How does a binder grip a surface where aromatic rings and aliphatic side chains lie among amides and charges? The greasy groups gain from burial, while the polar ones need new partners for the water they lose. A site on a bacterial DUF4258 domain-containing protein poses this problem to our nanobody. Nothing here is measured; every structure and every effect on binding is a model's prediction.

Target: MQNRHNNLPIMFSSHAKDSMRKRGADEGDIIKTIQQSQWQEAKEGRFEAKLDFPYNKDWNKKHYSTKQVNPVFVIEQGRVVVITVYVFYFN

Starting nanobody: DVQLVESGGGLVQPGGSLRLSCAASESISSILLVAWYRQGPGEQRELVAVITSRGETAYADSVKGRFTISRDNAKNMVYLLMSNLRPEDTAVYYCNRGRNPPWGQGTQVTVSS

Here is the predicted structure of the unmutated complex.
């Protein structure tokens, strides 16, 4: 299923990379969220998107069925720049 | 009324051009983002191009260099100029703002010889 690619130019700030590690989101999660979810306004002229992923794994020794990935980003010079990412785990 | 209405789709040969229009029922100068999405047969809807109220743009790699998004605040319009069209561009195209409104009916673009 690789015949159509809708890849935006997406960059990750160092703060975003730290947030990804701490909160359990990888680049693939964030890229999919930005490319396939409706963008919404966030604070301070930023944008955000959200996508729920099936998880069914442990996070910090507790089981969760769902992981929601919520990047916050801006557009600069034709690129999407991810400023931070929030991640929520729930059942 | 917060609707955006798509138009300008049609049947076009490979290599051809079309200009899609996104008409807003209210001033687009206060709309922080307008985006074009498309959904091809059996595919998920995907983002194609975006334009902000400040005029910043971003494009999906598959359309970069061929598609141009623009806005005309005086006419309350956002346009998607599509050039050098390919069969892979066949889809229903939707415009949407960044405040989670319902999707419109879209406009069909068919690229076929």
């Amino acid at each position: 299923m690789q015949n159509r690619h809708n890849n935006l130019p997406i960059m990750f700030s160092s703060h975003a990379k730290d947030s990804m590690r701490k909160r359990g989101a990888d680049e693939g999660d964030i890229i999919k969220t930005i490319q396939q979810s409706q963008w919404q306004e966030a604070k301070e002229g930023r944008f955000e998107a959200k996508l729920d992923f099936p998880y069914n794994k442990d996070w910090n020794k507790k089981h969760y069925s769902t992981k929601q990935v919520n990047p916050v980003f801006v557009i600069e010079q034709g690129r999407v720049v991810v400023i931070t990412v929030y991640v929520f785990y729930f059942n | 009324d917060v609707q955006l209405v798509e138009s300008g789709g049609g049947l076009v040969q490979p290599g051809g051009s079309l200009r899609l229009s996104c008409a807003a029922s209210e001033s687009i100068s206060s709309i922080l983002l307008v985006a074009w999405y498309r959904q091809g047969p059996g595919e998920q809807r995907e983002l194609v191009a975006v334009i902000t109220s400040r005029g910043e743009t971003a494009y999906a790699d598959s359309v970069k260099g061929r598609f141009t998004i623009s806005r005309d605040n005086a006419k309350n319009m956002v346009y998607l100029l599509m050039s050098n069209l390919r069969p892979e561009d066949t889809a229903v195209y939707y415009c949407n703002r960044g405040r989670n409104p319902p999707w419109g009916q879209g406009t069909q673009v068919t690229v076929s010889s």

Numbering is sequential along each chain, not by antibody convention. All substitutions are in the binder, and each variant is compared with the parent, the best design so far.

Is L32V with Y59V expected to enhance or reduce affinity?

Result: Expected to enhance it, and both substitutions are kept. In CDR1, Val32 retains leucine's contact with target Glu41 and adds Phe47. In CDR2, Val59 only grazes target Leu8 and Pro9, much as tyrosine does. The added nonpolar contact may help, but neither substitution is tested alone.

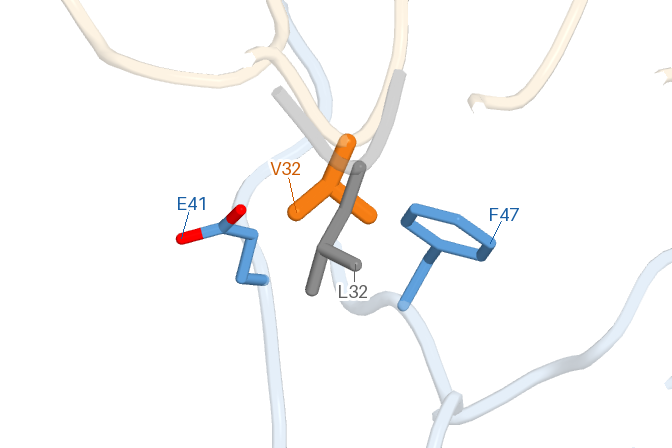
L32V beside target Glu41 and Phe47, with the old side chain gray, the new one orange and target residues blue. Here and below, any dashes link polar atoms that lie close in one sampled model; a bond that most other predictions lack is treated as absent in the text.

Would you label L33D a gain, a loss or neutral for binding?

Result: A large predicted loss. The parent's Leu33, in CDR1, rests against target Trp39 and Phe47; with aspartate, the binder cannot be placed reliably. Burying a carboxylate against two aromatic rings is probably too costly.

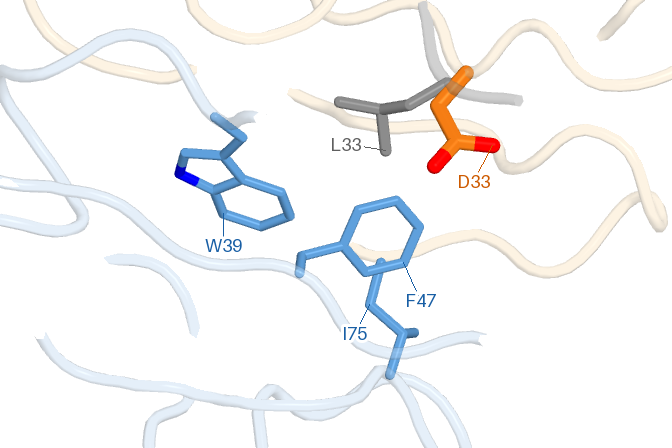
L33D laid onto the parent's pose, near target Trp39, Phe47 and Ile75.

Tighter or looser binding after L33F with G98R?

Result: Looser, by prediction. Phe33 keeps target Trp39 but trades Phe47 for Gln38, while Arg98 in CDR3 merely brushes Gln38. A ring may fit less well than leucine, though the pairing obscures the cause.

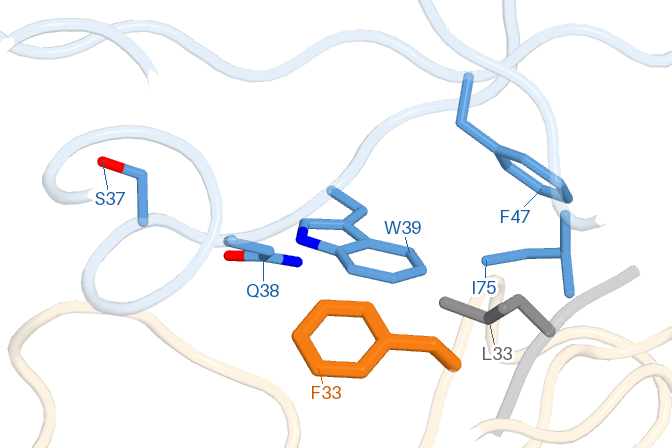
L33F with target Gln38, Trp39 and Phe47.

After G98R alone, does the nanobody bind more or less avidly?

Result: Less avidly, the model suggests. Where glycine hardly touches, arginine gains a backbone hydrogen bond with target Trp39 and a salt bridge with Glu41. Yet the binder's framework Leu47 loses its hydrogen bonds and packing with target Gln35, which may outweigh those gains.

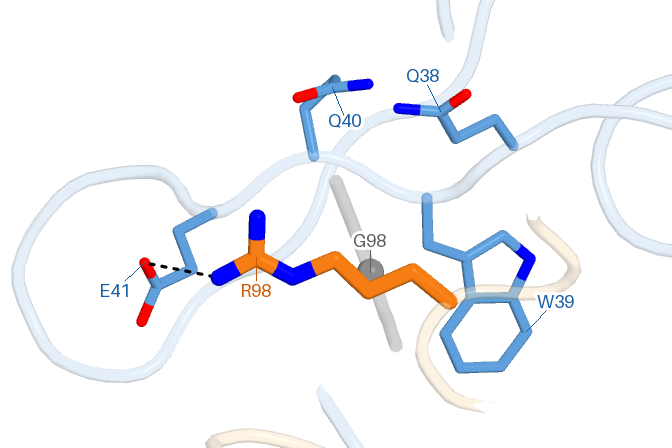
G98R beside target Gln38, Trp39, Gln40 and Glu41.

Should we expect A58Y with V59L to raise or lower affinity?

Result: Expected to lower it sharply. In CDR2, Ala58 lies at the fringe of target Leu8, Gly78 and Arg79. Tyr58 skims only Gly78, Leu59 has no lasting contact, and the binder shifts position, perhaps to accommodate the added bulk.

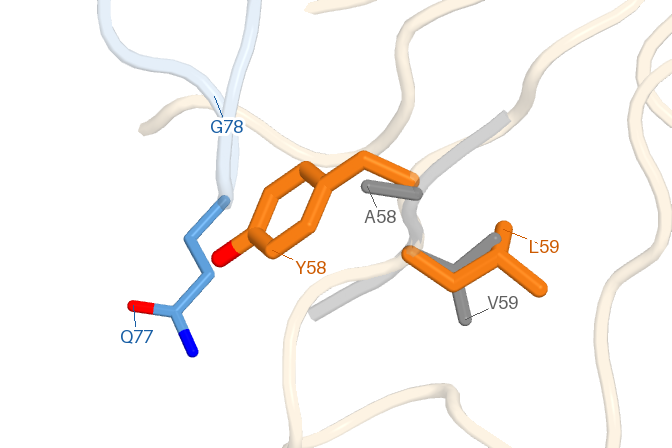
A58Y and V59L near target Gln77 and Gly78, with the parent laid onto the new pose.

Is L33Y with A58E a gain, a loss or neutral?

Result: A large computed loss. No dependable binding geometry emerges, so there are no new contacts to read. Both substitutions bring polar groups toward largely nonpolar surface, and either could be responsible.

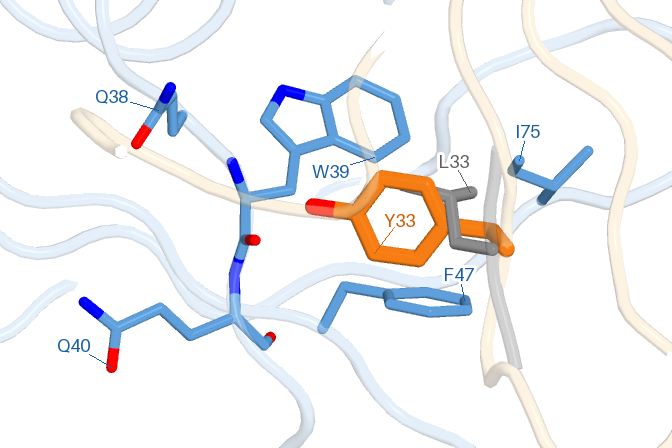
L33Y superimposed on the parent's pose, near target Trp39 and Phe47.

Does L33S with T57E tighten or loosen binding?

Result: Predicted binding is far looser. Again the binder's placement is uncertain. Serine plausibly cannot cover target Trp39 and Phe47 as leucine does, while Glu57 puts a charge where CDR2's threonine grazes target Ile75 and Gly78.

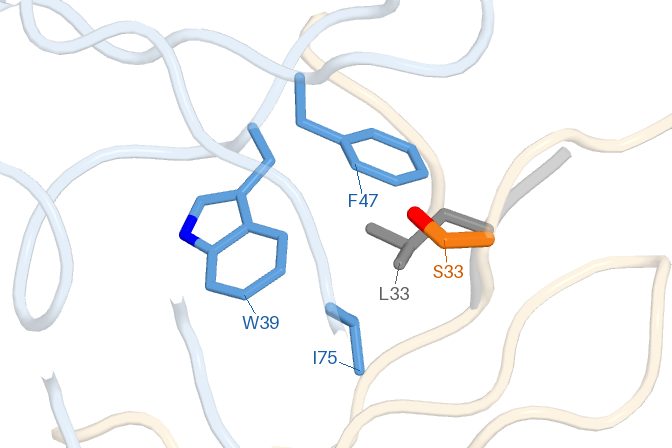
L33S laid onto the parent's pose, beside target Trp39, Phe47 and Ile75.

After S29I with A58V, is binding more or less avid?

Result: More avid in the model, and this variant becomes the parent. Val58 turns alanine's marginal contacts into packing against target Pro9, Ile75 and Val80. Position 29 in CDR1 makes no stable contact before or after. Valine filling a hydrophobic patch is a plausible explanation, although no variant isolates it.

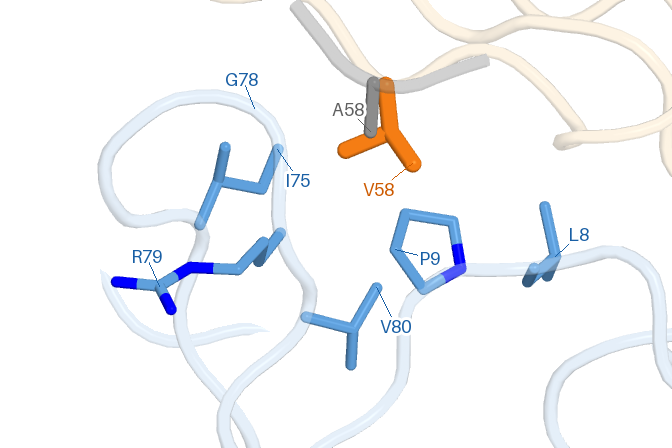
A58V among target Pro9, Ile75 and Val80.

Is L33P expected to be affinity-enhancing or affinity-reducing?

Result: Expected to be strongly reducing. Proline touches target Glu41 and Phe47 but gives up Trp39, and the binder's neighboring Val32 loses both its contacts. Being nonpolar is apparently not enough; proline's short, constrained ring may distort the loop.

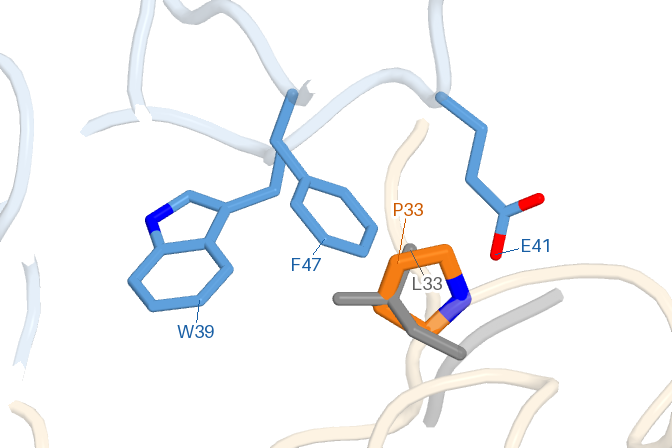
L33P with target Trp39, Glu41 and Phe47.

How would you label V50I with N96Y: gain, loss or neutral?

Result: A large predicted loss. Ile50 in CDR2 meets target Trp39 just as valine does. In CDR3, Asn96 lies against target Gln38 and hydrogen-bonds to it, whereas Tyr96 finds no steady partner. Losing that amide pairing may matter, though Ile50 could contribute.

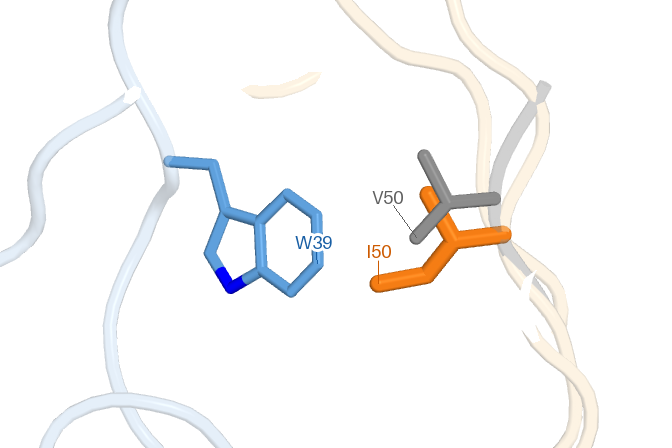
V50I beside target Trp39.

Tighter or looser binding after E56W?

Result: Much looser, as modelled. Glu56 in CDR2 just reaches target Ile75; tryptophan instead leans on Gln77, and binder Val58 adds a contact with target Arg79. These contacts do not explain the decline.

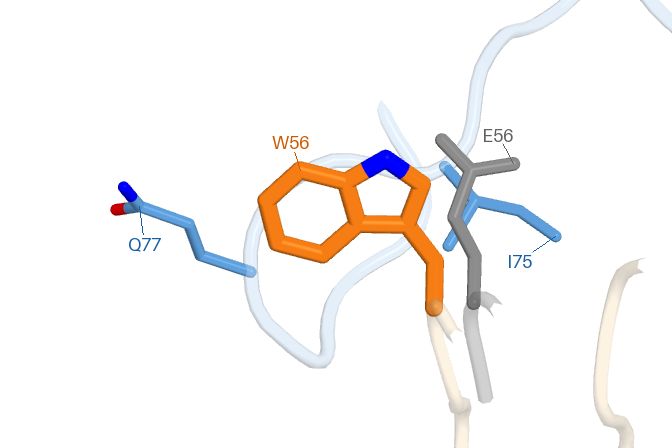
E56W near target Ile75 and Gln77.

After V32F, does the binder hold the target more or less avidly?

Result: Less avidly, by prediction. Phenylalanine meets the same target residues as valine, Glu41 and Phe47, while binder Asn96 loses its hydrogen bond to target Gln38. The extra bulk may disturb the fit nearby without winning a new partner.

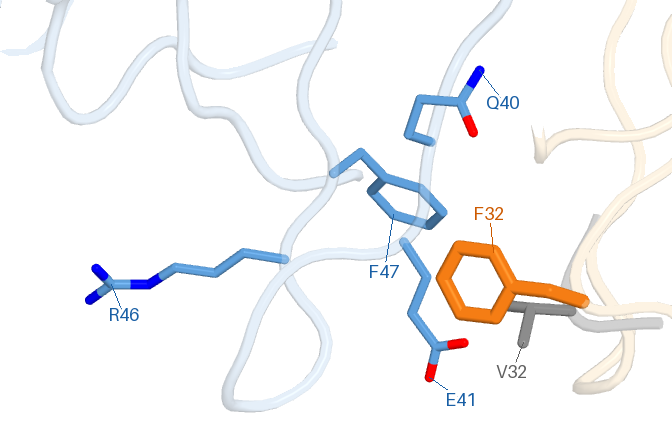
V32F beside target Glu41, Arg46 and Phe47.

Is N100R expected to enhance or reduce affinity?

Result: Expected to do neither, so the parent stays. Asn100 in CDR3 is only lightly engaged, whereas arginine lies against target Gln38 and hydrogen-bonds to the Trp39 backbone. Binder Leu47, however, loses its hold on target Gln35, and the changes may cancel.

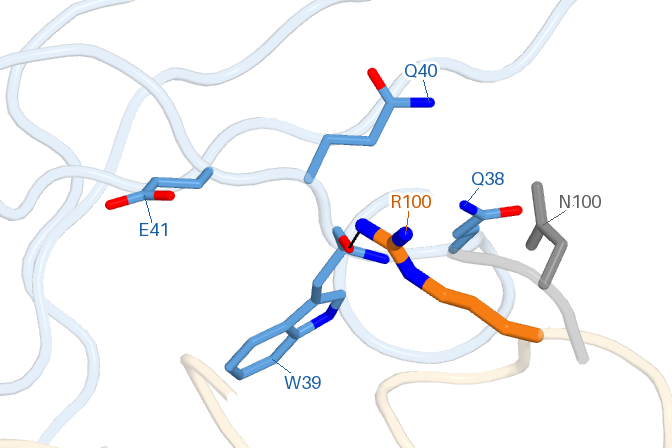
N100R near target Gln38 and Trp39, with the parent laid onto the new pose.

Gain, loss or neutral for P101S?

Result: A predicted gain, and Ser101 is carried forward. This CDR3 position keeps its backbone hydrogen bond to target Gln38. Nearby, binder Arg99 gains a backbone hydrogen bond with target Trp39 and a salt bridge with Glu41. Removing proline's constraint may let the loop settle against the target.

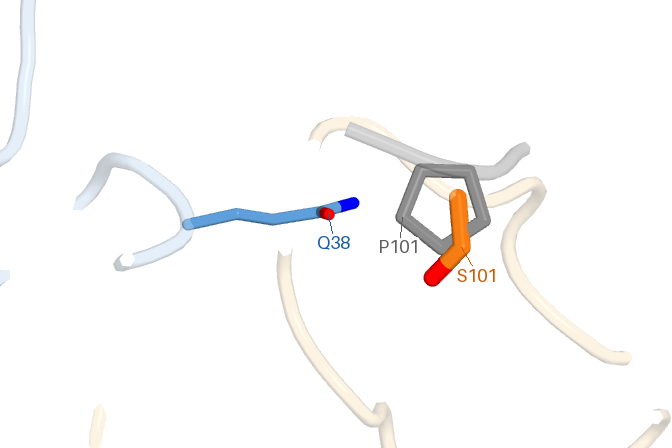
P101S beside target Gln38.

Is binding tighter or looser after T57A with N96K?

Result: Computed to be far looser. Ala57 skims the same residues as threonine, and Lys96 preserves asparagine's contacts with target Gln38. In the binder's framework, Tyr37 and Arg38 lose hydrogen bonds to target Ser37 and Asn6, respectively. The longer, charged lysine may unsettle the fit, but its effect is not isolated.

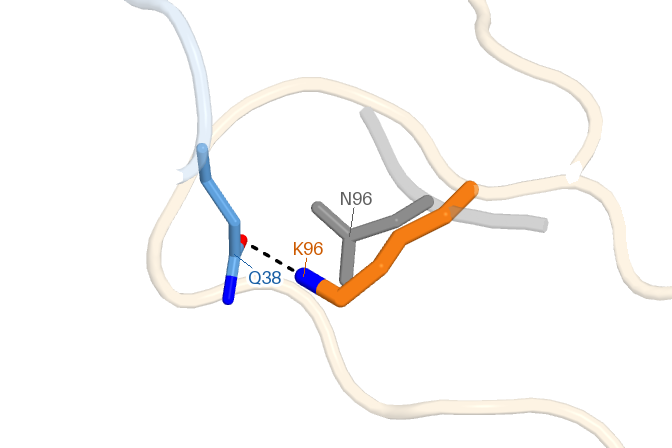
N96K beside target Gln38.

After G98P, does the nanobody bind more or less avidly?

Result: Less avidly, the model indicates. Proline adds packing against target Trp39 and Gln40, but binder Arg99 and Asn100 exchange their backbone hydrogen bonds to target Trp39 and Gln38 for bonds to Gln40. Since arginine also fares worse here, glycine's smallness or flexibility probably serves the loop.

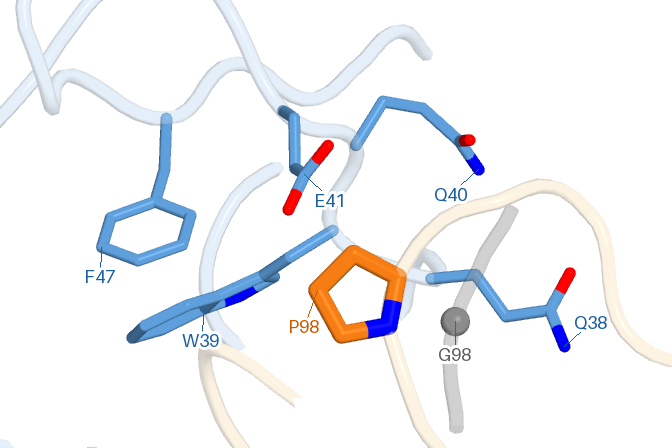
G98P with target Gln38, Trp39 and Gln40.

Is N96Y on its own expected to raise or lower affinity?

Result: Expected to lower it greatly. Tyrosine still touches target Gln38 but hydrogen-bonds to Gln40 and the Trp39 backbone instead. Binder Arg99 loses its bond to that same tryptophan, and binder Glu46 lets go of target Gln36. The ring seems to displace better interactions than it supplies.

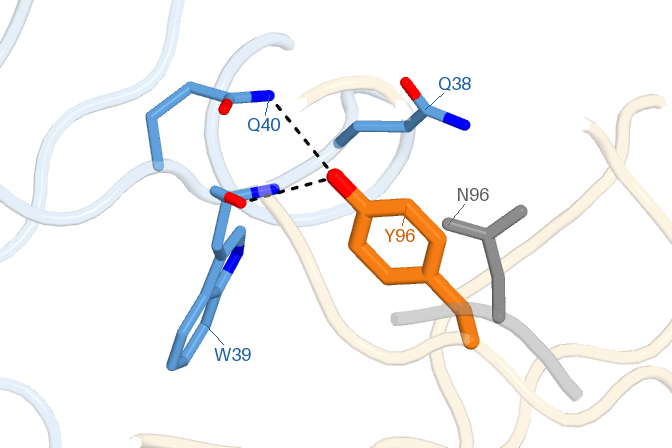
N96Y among target Gln38, Trp39 and Gln40.

Would you call T52L with N100Q a gain, a loss or neutral?

Result: A large predicted loss. Leu52 in CDR2 keeps threonine's contact with target Phe47 and adds Ile75, while Gln100 lacks asparagine's backbone hydrogen bond to target Gln38. These modest changes explain little of so large a drop.

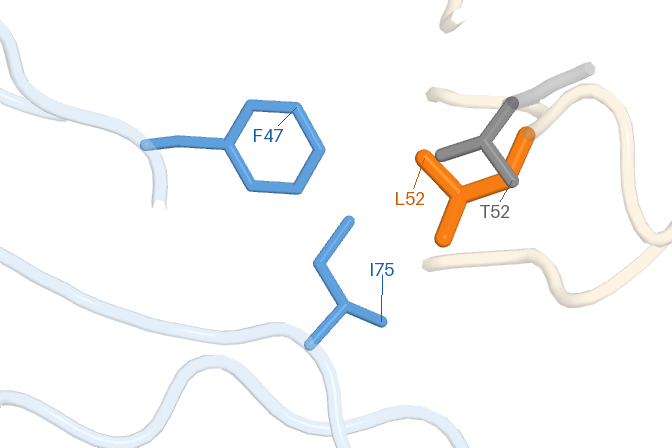
T52L beside target Phe47 and Ile75.

Tighter or looser binding after V59S with N96D?

Result: Looser, as computed. Ser59 remains at the edge of target Leu8 and Pro9, and Asp96 keeps the contacts with target Gln38, but binder Arg99 loses its backbone bond with target Trp39. The new charge may perturb CDR3, though serine could share the responsibility.

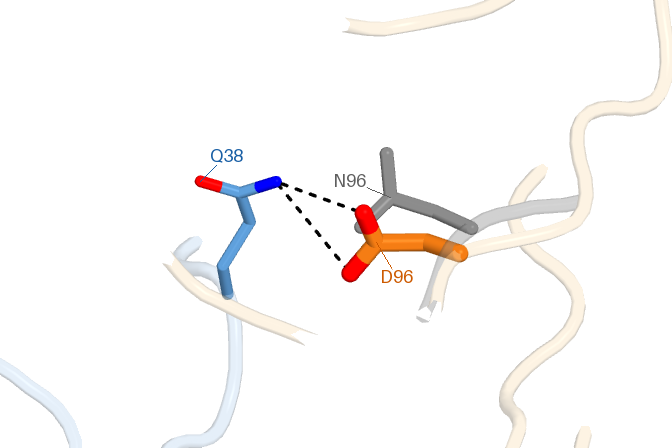
N96D beside target Gln38.

The best design overall is the variant that introduces P101S, which also carries S29I, L32V, A58V and Y59V. It is predicted to bind far better than the start, with a confidently modelled interface.

Final nanobody: DVQLVESGGGLVQPGGSLRLSCAASESIISIVLVAWYRQGPGEQRELVAVITSRGETVVADSVKGRFTISRDNAKNMVYLLMSNLRPEDTAVYYCNRGRNSPWGQGTQVTVSS

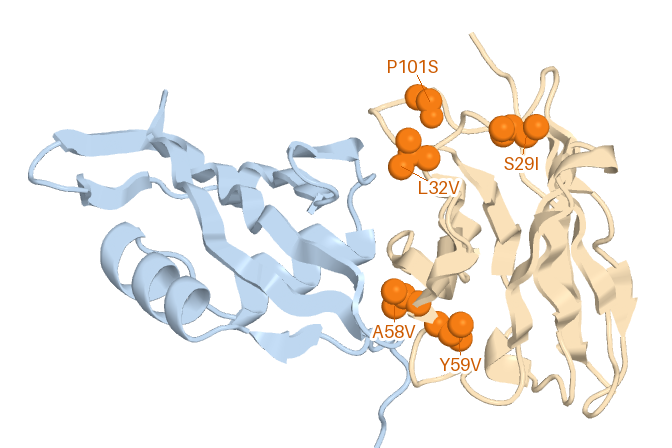
The final complex, with the target pale blue, the binder pale orange and side chains that differ from the start as orange spheres.

What, then, does this target want? On its nonpolar surface, the predictions favor modest, branched side chains: binder Leu33 across target Trp39 and Phe47, supported by binder Val32, Val50 and Thr52, and binder Val58 against target Pro9, Ile75 and Val80. On its polar surface, they favor a small neutral amide at binder position 96 facing target Gln38, with glycine at 98 and serine at 101 in a loop whose Arg99 pairs with target Trp39 and Glu41. The framework shares the work, notably through binder Leu47 against target Leu8, Gln35 and Trp39.

The predictions disfavor charge or proline at binder position 33, large rings at 32, 56 and 96, and arginine or proline at 98. Paired substitutions also cast doubt on polar or aromatic residues at 33 and on bulk or charge at 58. Above all, they favor new contacts that leave the rest of the interface largely intact.